# Editing an antibody against a reductase C-terminal domain

The target is a reductase C-terminal domain-containing protein from a Gammaproteobacteria bacterium.

Target sequence: MPWFWSDQFDLKLVIVGVSHGYDTVILRGAPASRSFSACYLRGGELIAIDTVNAPKDQMAARKLIAAHVRPSPDKLADPAIPLKDTF

Starting antibody Fv, with heavy (H:) and light (L:) chains each numbered sequentially: VH: EVQLVESGGGLIQPGGSLRLSCSASEFTIKQYQMTWVRQAPGKGLEWVSIIYVYGLTLYADSVKGRFSISRDDSRNTLYLQMNSLRAEDTAVYYCARVARRGTDEGYHEDIVIWGQGTMVTVSS VL: QSALTQPPSASGSPGQSVTISCTGTRSDVEDFEYVSWYQQHPGKAPKLIISEGNERPSGVPARFSGSKSGNRASLTVSGLQTEDEADYYCSSGDAGATYEVFGTGTKVTVL

Predicted structure:
Amino acid sequence: MPWFWSDQFDLKLVIVGVSHGYDTVILRGAPASRSFSACYLRGGELIAIDTVNAPKDQMAARKLIAAHVRPSPDKLADPAIPLKDTF
Amino acid sequence: EVQLVESGGGLIQPGGSLRLSCSASEFTIKQYQMTWVRQAPGKGLEWVSIIYVYGLTLYADSVKGRFSISRDDSRNTLYLQMNSLRAEDTAVYYCARVARRGTDEGYHEDIVIWGQGTMVTVSS
Amino acid sequence: QSALTQPPSASGSPGQSVTISCTGTRSDVEDFEYVSWYQQHPGKAPKLIISEGNERPSGVPARFSGSKSGNRASLTVSGLQTEDEADYYCSSGDAGATYEVFGTGTKVTVL
Repeated sequence: MPWFWSDQFDLKLVIVGVSHGYDTVILRGAPASRSFSACYLRGGELIAIDTVNAPKDQMAARKLIAAHVRPSPDKLADPAIPLKDTF
Repeated sequence: EVQLVESGGGLIQPGGSLRLSCSASEFTIKQYQMTWVRQAPGKGLEWVSIIYVYGLTLYADSVKGRFSISRDDSRNTLYLQMNSLRAEDTAVYYCARVARRGTDEGYHEDIVIWGQGTMVTVSS
Repeated sequence: QSALTQPPSASGSPGQSVTISCTGTRSDVEDFEYVSWYQQHPGKAPKLIISEGNERPSGVPARFSGSKSGNRASLTVSGLQTEDEADYYCSSGDAGATYEVFGTGTKVTVL
């Protein structure tokens, strides 16, 4: 019985916003760590975020997407910078 | 034209392995969530696996531990490695590109671009 | 993998309407969050025809329409034409998850 099957159910994937029409994806953290966020941008605007075991990003995401923020890509890629401080 | 073309299917004995390939034209696989869906002869559609743009992979329970989805960005190609094949894995295998649709309140996965499929037959 | 229940077959004459149901397999699942429909002609790959219960992708004829309520969704093909003879599958997923669950499939025959 493969060990990796039980690990799939420990991933808390939360999708915020609608990523349709994105042109860029910027990661906060590494997927191998199993704790990261994938930020979808369209023309520099943050339109959606997939959060995987990333509760701080998850909690911040809806307001930022609704505000049509335009984060700095370099700050966005740095998981030590809270999402609210990336624009 | 945006296209997906599967290859690598064939006849294999139970317990064997095959690697399916899916070549994309006119788009970059790395920029999309990509999925495999299979269909046993005369049966319905069954989702097999997905790979997200950020590298996360998920598998149906029926294939976990035996199948592995991957991609080679330099060749713009999606793969499905199938190990420990069983008779119930006999199917046409489709690769497909996923699009997310929905409202601000929710989302879902639609499968909008499909390949033509490749047949895998697992038989003694 | 849970399945969505569909009637195995449906039929109608040209110009008539056919409605196909899609029902969740658990009684404690109250609502679909979304439902999509796929059409598959023999020997061909599936094609998306209804998204989110009632939206048609570009190029899908208006005679295809969908609805959903609770754990039930329906696809209606009005003004049935011979090219509508195909298999039809509904699909849905879990909230917050990315995998798809397909219906059992309905073969539509045009008489």

All structures and binding outcomes here are computed predictions, not measurements.

## Variant 1

Problem: Does L:Thr98 to Tyr leave affinity intact?

Solution: Yes, predicted affinity is intact. Neither side chain holds a steady target contact from this CDR-L3 position, although the pose shifts. The starting design remains the incumbent, the best design so far and the base for the next variant.

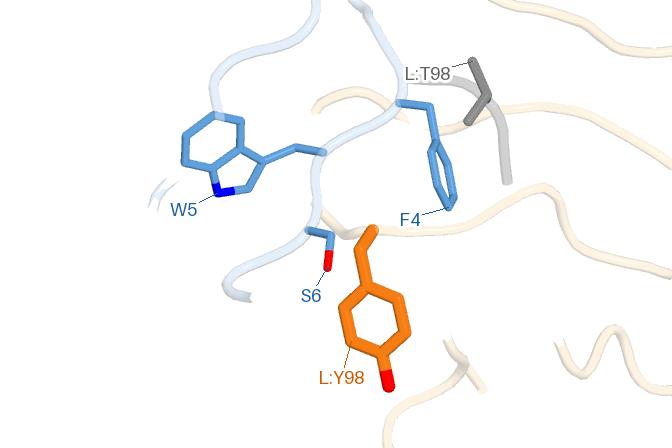
L:Thr98 to Tyr, with the old binder overlaid on the new pose, the old side chain gray, the new one orange, and target Phe4, Trp5 and Ser6 blue. The close-ups each come from a single predicted structure, whose polar contacts are dashed; only those that persist from model to model count as bonds in the text.

## Variant 2

Problem: Are H:Tyr54 to Lys, H:Thr103 to Ser and H:Glu105 to Asn tolerated without loss of affinity?

Solution: No, predicted affinity falls, and the variant cannot be placed confidently. In the incumbent, H:Tyr54 of CDR-H2 packs against target Leu27, Phe36, Ala38 and Asp50, and hydrogen bonds to that aspartate. The other two positions contribute little contact, so losing the ring is a plausible but unisolated cause.

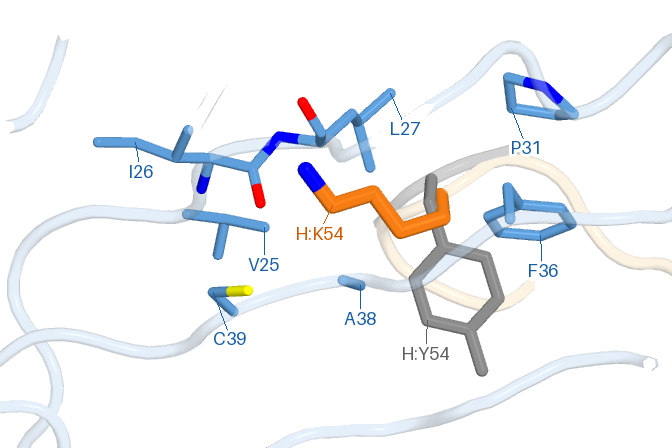
H:Tyr54 to Lys, overlaid on the earlier pose, with target Leu27, Phe36 and Ala38.

## Variant 3

Problem: If the binder carried H:Lys30 to Ser, would binding get stronger?

Solution: No, predicted binding would stay about the same. This CDR-H1 position has no stable target contact before or after. H:Tyr54 loses its packing against target Leu27 at no apparent cost.

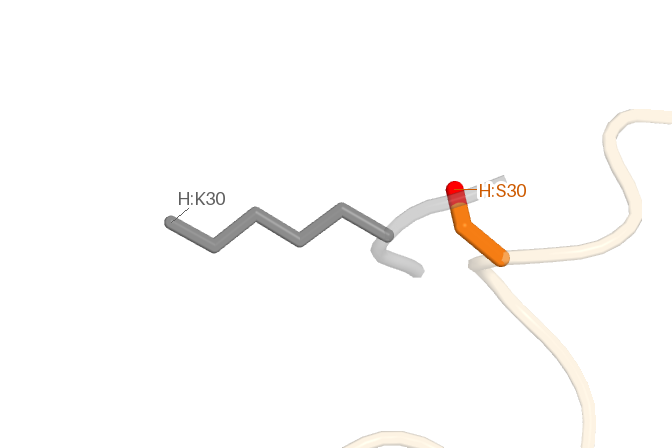
H:Lys30 to Ser, with no target residue close enough to draw.

## Variant 4

Problem: Which direction does binding move with H:Tyr52 to Arg, H:Tyr59 to Asp and H:Arg100 to Ser?

Solution: Nowhere; predicted binding stays flat. In CDR-H3, H:Ser100 gives up the arginine's salt bridge to target Asp50, still packs against target Ile15, and adds backbone hydrogen bonds to target Ser19. H:Arg52 packs against target Leu13, which the tyrosine only grazed, while position H:59 still just brushes target Gln8.

In the shifted pose, H:Tyr32 engages target Tyr22 and H:Arg101 meets target Val18. These gains may offset the lost salt bridge.

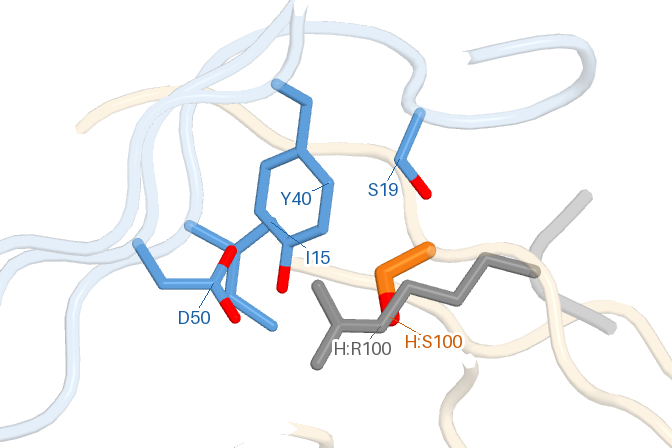
H:Arg100 to Ser, with target Ile15, Ser19, Tyr40 and Asp50.

## Variant 5

Problem: Is H:Tyr52 to Phe an upgrade over the incumbent?

Solution: No, it is predicted to be a sideways move. Without its hydroxyl, this CDR-H2 ring goes from grazing target Leu13 to packing against both Leu13 and Ile15. However, the pose shifts and H:Tyr54 loses target Leu27, so the added hydrophobic contact is not the only change.

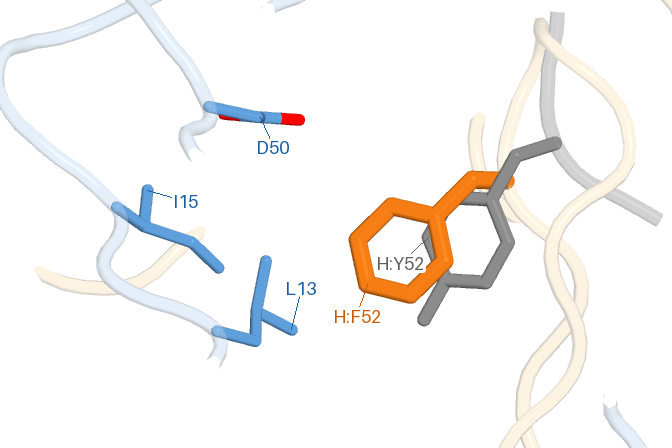
H:Tyr52 to Phe, with target Leu13, Ile15 and Asp50.

## Variant 6

Problem: Should H:Leu56 to Ile, H:Thr57 to Asn and H:Tyr59 to Gln go into the affinity-maturation round?

Solution: No; together they seem to undermine predicted binding, and no reliable pose emerges. The original CDR-H2 residues only skim the target, H:Leu56 at Leu11 and the other two at Gln8. Such light contacts do not explain the loss.

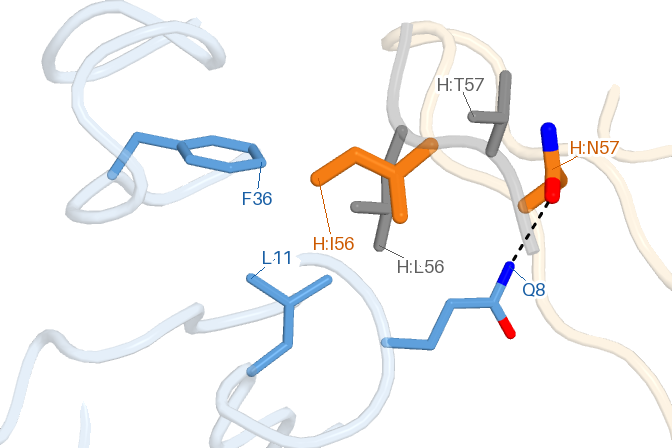
H:Leu56 to Ile and H:Thr57 to Asn, with target Gln8, Leu11 and Phe36.

## Variant 7

Problem: Does H:Thr103 to Asn leave affinity intact?

Solution: Yes, computed affinity is about the same. This CDR-H3 position loses a faint contact with target Val18, and the shifted pose gives H:Glu105 a salt bridge to target Arg62. With no net gain, the starting design stays the incumbent.

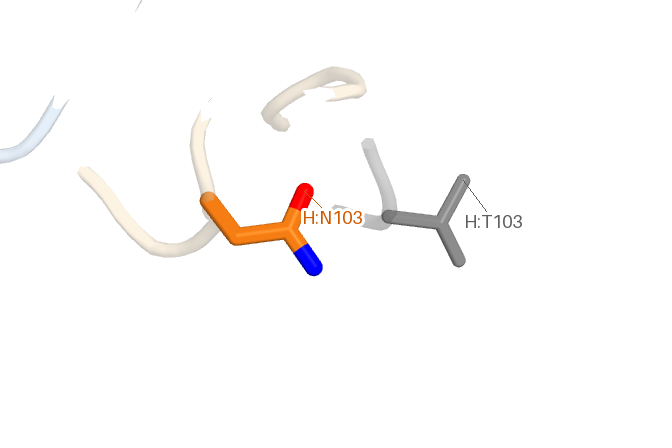
H:Thr103 to Asn, with the old binder overlaid on the new pose and no target residue in drawing range.

## Variant 8

Problem: Are H:Gln31 to Arg, H:Leu56 to Phe and H:Glu105 to Asp tolerated without loss of affinity?

Solution: Yes, and predicted affinity even improves greatly. Where the leucine only brushed target Leu11, H:Phe56 packs against target Phe36 and Val52, hydrophobic strand residues that suit a broad aromatic ring. H:Arg31 keeps its backbone hydrogen bond to target Tyr22, adds one to that residue's backbone, and packs against it. H:Asp105 newly grazes target Arg62.

The pose also shifts, bringing L:Thr98 against target Leu13. No single edit can take the credit, and all three carry forward in the new incumbent.

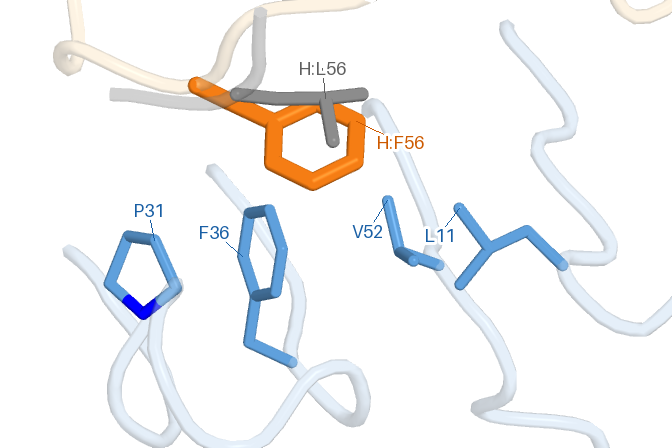
H:Leu56 to Phe, with target Leu11, Pro31, Phe36 and Val52.

## Variant 9

Problem: If the binder carried H:Gln33 to Leu, H:Leu58 to Ala and H:Gly102 to Leu, would binding get stronger?

Solution: No, it is predicted to weaken sharply, leaving no trustworthy pose. Leucine cannot reproduce the hydrogen bond from H:Gln33 to target Tyr40. Alanine shortens a side chain that packed against target Gln8, and H:Leu102 adds bulk where glycine skimmed target Val18. Any of these could contribute.

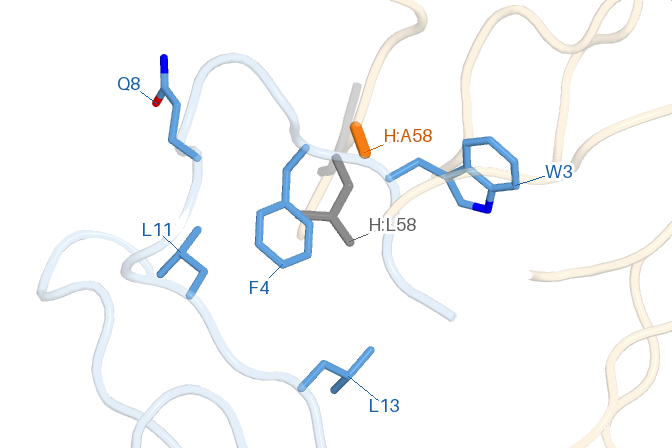
H:Leu58 to Ala, with target Phe4, Gln8, Leu11 and Leu13.

## Variant 10

Problem: Which direction does binding move with H:Gln33 to Tyr, H:Tyr52 to His and L:Tyr99 to His?

Solution: Steeply downward in the prediction, with the pose left uncertain. In the incumbent, H:Gln33 hydrogen bonds to target Tyr40, H:Tyr52 rests against target Leu13, and L:Tyr99 brushes target Ser6. Crowding at H:33 or poorer packing by the smaller, more polar histidines may be responsible.

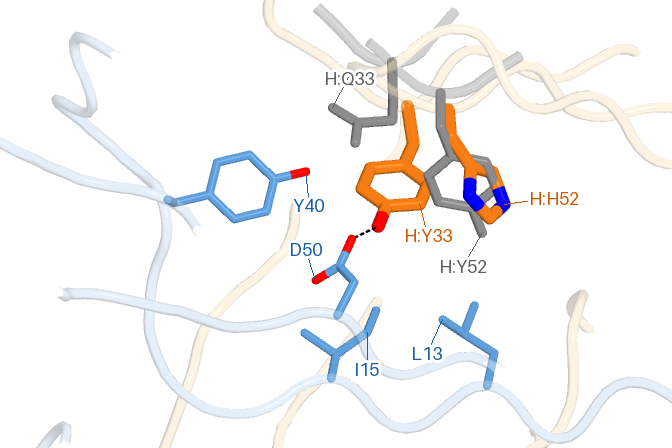
H:Gln33 to Tyr and H:Tyr52 to His, with target Leu13, Ile15, Tyr40 and Asp50.

## Variant 11

Problem: Is the combination of H:Tyr52 to Asn, H:Tyr54 to Arg and H:Tyr107 to Gly an upgrade over the incumbent?

Solution: No, it is a large predicted downgrade, without a dependable pose. Three rings leave the target's strands: H:Tyr52 from Leu13, H:Tyr107 from Ile15, and H:Tyr54 from Leu27, Phe36, Ala38 and Asp50. Arginine could in principle pair with that aspartate, but probably cannot replace so much hydrophobic packing.

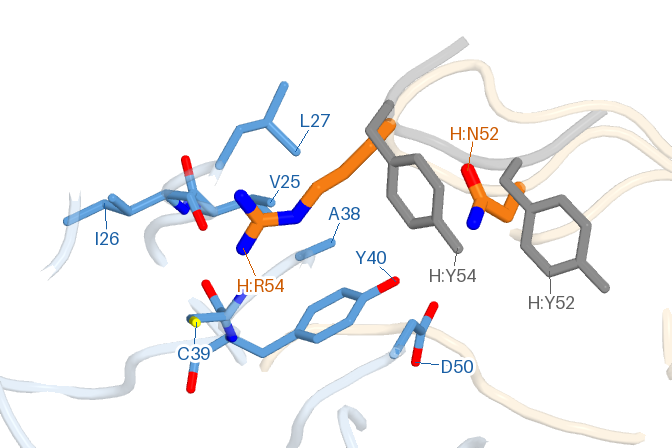
H:Tyr54 to Arg and H:Tyr52 to Asn, overlaid on the earlier pose, with target Leu27, Ala38, Tyr40 and Asp50.

## Variant 12

Problem: Should H:Glu109 to Tyr go into the affinity-maturation round?

Solution: Yes; it seems to boost predicted binding. The CDR-H3 glutamate hardly reached target Ile15, whereas tyrosine packs against it. A neutral ring is probably a better neighbour for isoleucine than a carboxylate.

As the pose shifts, H:Arg100 gains packing against target Val18 and Ser19, and H:Tyr107 against target Val16. The hydrogen bond from H:Gln33 to target Tyr40 disappears, suggesting it is dispensable here. This variant becomes the incumbent.

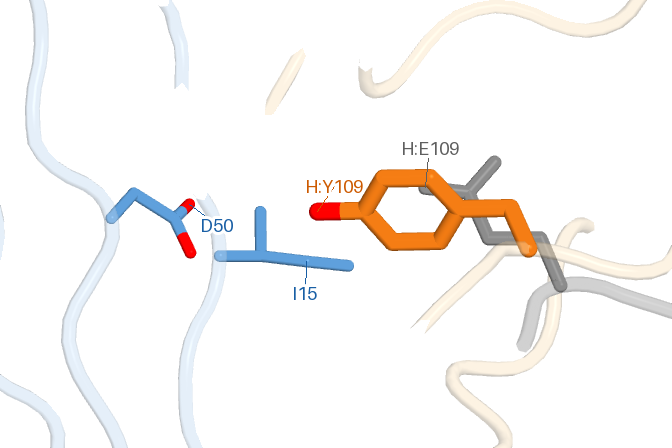
H:Glu109 to Tyr, with target Ile15 and Asp50.

## Variant 13

Problem: Does H:Gly102 to Val leave affinity intact?

Solution: No, predicted affinity drops. Valine packs against target Gly17 and Val18, where glycine only grazed Val18. But the pose moves, and H:Arg100 loses its hydrogen bonds to the backbone of target Val16 and Gly17, along with its Val18 packing. The branched side chain seems to gain contact at the expense of a more valuable neighbour.

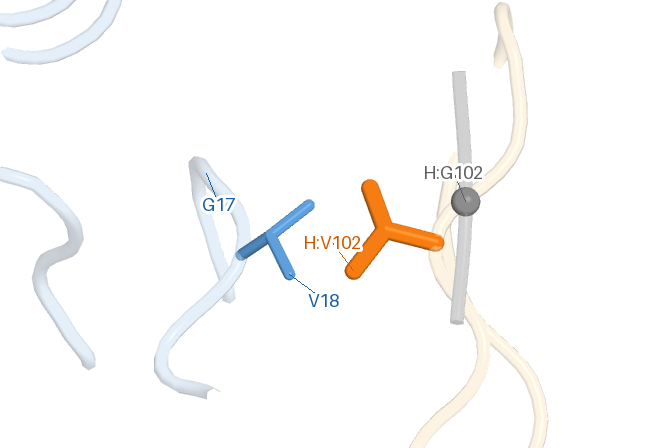
H:Gly102 to Val, with target Gly17 and Val18.

## Variant 14

Problem: Is L:Tyr99 to Leu tolerated without loss of affinity?

Solution: No, modelled affinity declines. The pose shifts, but neither residue steadily touches the target, so the contacts offer no explanation. The tyrosine might help support the antibody's own loops.

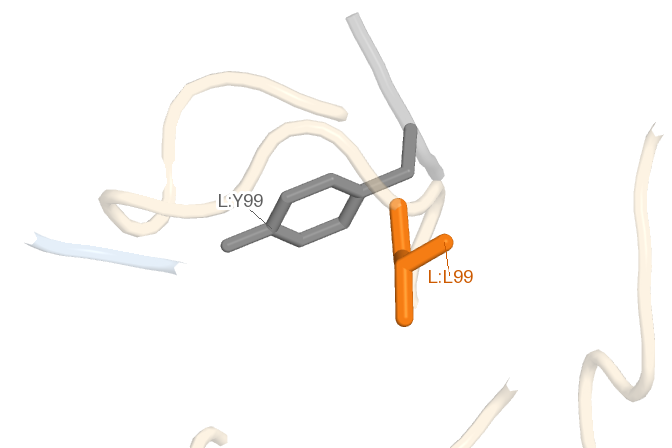
L:Tyr99 to Leu, with the old binder overlaid on the new pose and no target residue near enough to show.

## Variant 15

Problem: If the binder carried H:Ala99 to Leu, would binding get stronger?

Solution: No, it is expected to weaken instead. Alanine had no stable target contact, and leucine gains only a glancing one with target His20. In the altered pose, neighbouring H:Arg100 loses its hydrogen bond to the target's Val16 backbone and its packing against Val18 and Ser19. Extra bulk again appears to unsettle this arginine.

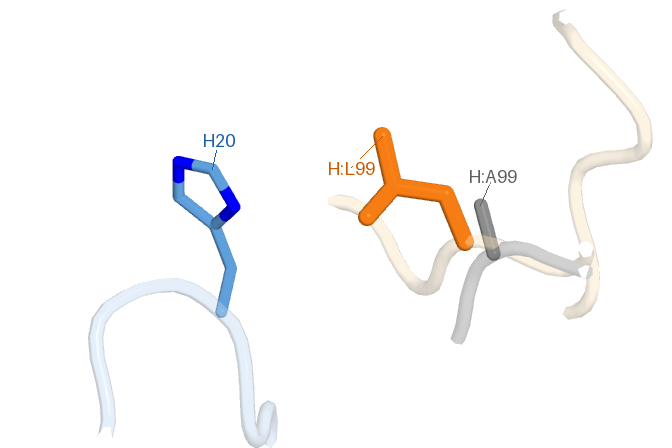
H:Ala99 to Leu, with target His20.

## Variant 16

Problem: Which direction does binding move with H:Gln33 to Phe, H:Gly102 to Val and L:Thr98 to Tyr?

Solution: Downward, according to the prediction. H:Phe33 gains only a light touch on target Tyr40, H:Val102 packs against target Val18, and L:Tyr98 trades the threonine's packing against target Leu13 for a brush with Phe9.

The pose shifts, and H:Tyr107 gains a hydrogen bond to the target's Gly17 backbone. Losses elsewhere may outweigh it: H:Val53 leaves target Tyr40, H:Phe56 leaves target Val52, and H:Arg100 loses its bond to target Val16.

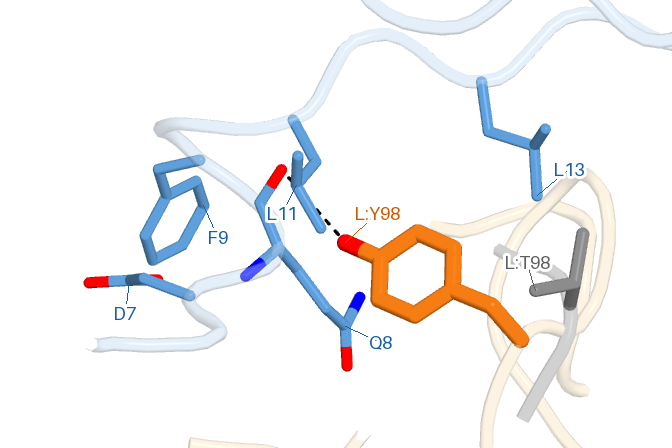
L:Thr98 to Tyr, with the old binder overlaid on the new pose, beside target Gln8, Phe9 and Leu13.

## Variant 17

Problem: Is the combination of H:Gly102 to Val, H:His108 to Gln and L:Gly96 to Asp an upgrade over the incumbent?

Solution: No, it is a large predicted downgrade. H:Val102 again packs against target Val18, while H:Arg100 loses its packing against target Ser19 as the pose moves. H:Gln108 gives up a faint contact with target Ile15, as does L:Asp96 with target Leu13 and Val14. Valine was unfavourable alone, and a new charge near hydrophobic residues may add to the cost.

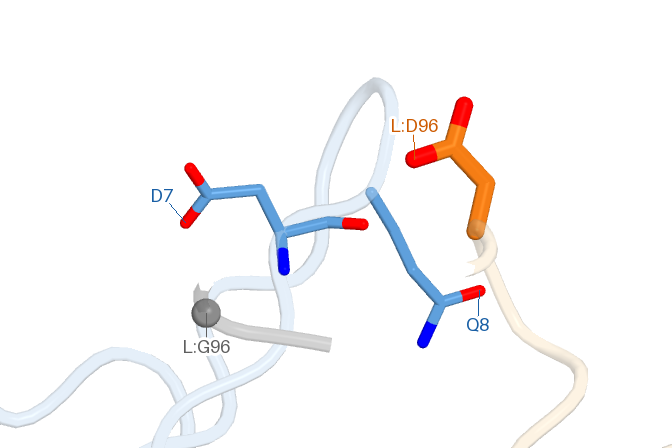
L:Gly96 to Asp, with the old binder overlaid on the new pose, beside target Asp7 and Gln8.

## What this target wants from a binder

The best design is variant 12, predicted to bind far better than the start. It carries H:Gln31 to Arg, H:Leu56 to Phe, H:Glu105 to Asp and H:Glu109 to Tyr.

Final sequence: VH: EVQLVESGGGLIQPGGSLRLSCSASEFTIKRYQMTWVRQAPGKGLEWVSIIYVYGFTLYADSVKGRFSISRDDSRNTLYLQMNSLRAEDTAVYYCARVARRGTDDGYHYDIVIWGQGTMVTVSS VL: QSALTQPPSASGSPGQSVTISCTGTRSDVEDFEYVSWYQQHPGKAPKLIISEGNERPSGVPARFSGSKSGNRASLTVSGLQTEDEADYYCSSGDAGATYEVFGTGTKVTVL

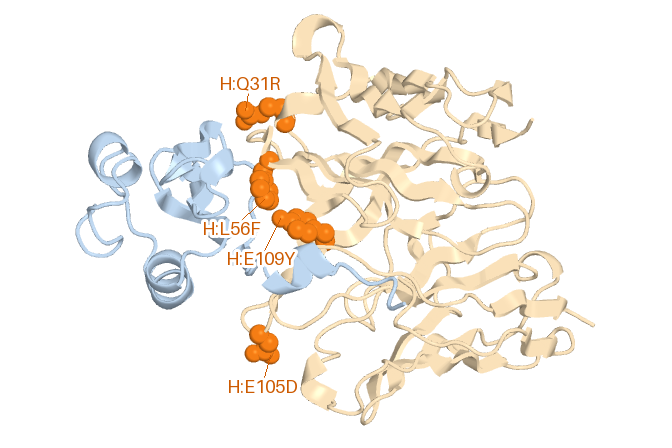
The final complex, with the target pale blue, the binder pale orange, and side chains that differ from the start as orange spheres.

The predictions favor aromatic side chains over the target's hydrophobic strands. In the confidently modelled final interface, H:Tyr54 covers target Val25, Leu27, Phe36 and Ala38 while hydrogen bonding to Asp50, and H:Phe56 covers target Leu11, Phe36 and Val52. H:Tyr107 and H:Tyr109 share target Ile15, while H:Tyr52 and L:Thr98 share target Leu13. Phenylalanine also served at H:52 in the starting design.

They also favor long side chains that both pack and hydrogen bond. H:Arg31 does this at target Tyr22. H:Arg100 pairs with target Asp50 and bonds to the target's backbone at Val16, Gly17 and Ile49, although serine was tolerated there in one early combination.

The predictions argue against bulk at H:Ala99 and H:Gly102, which seems to disturb that arginine, against leucine at L:Tyr99, and against combinations that replace the H:Tyr54 ring with a positive charge. They favor added packing that leaves the main existing contacts in place.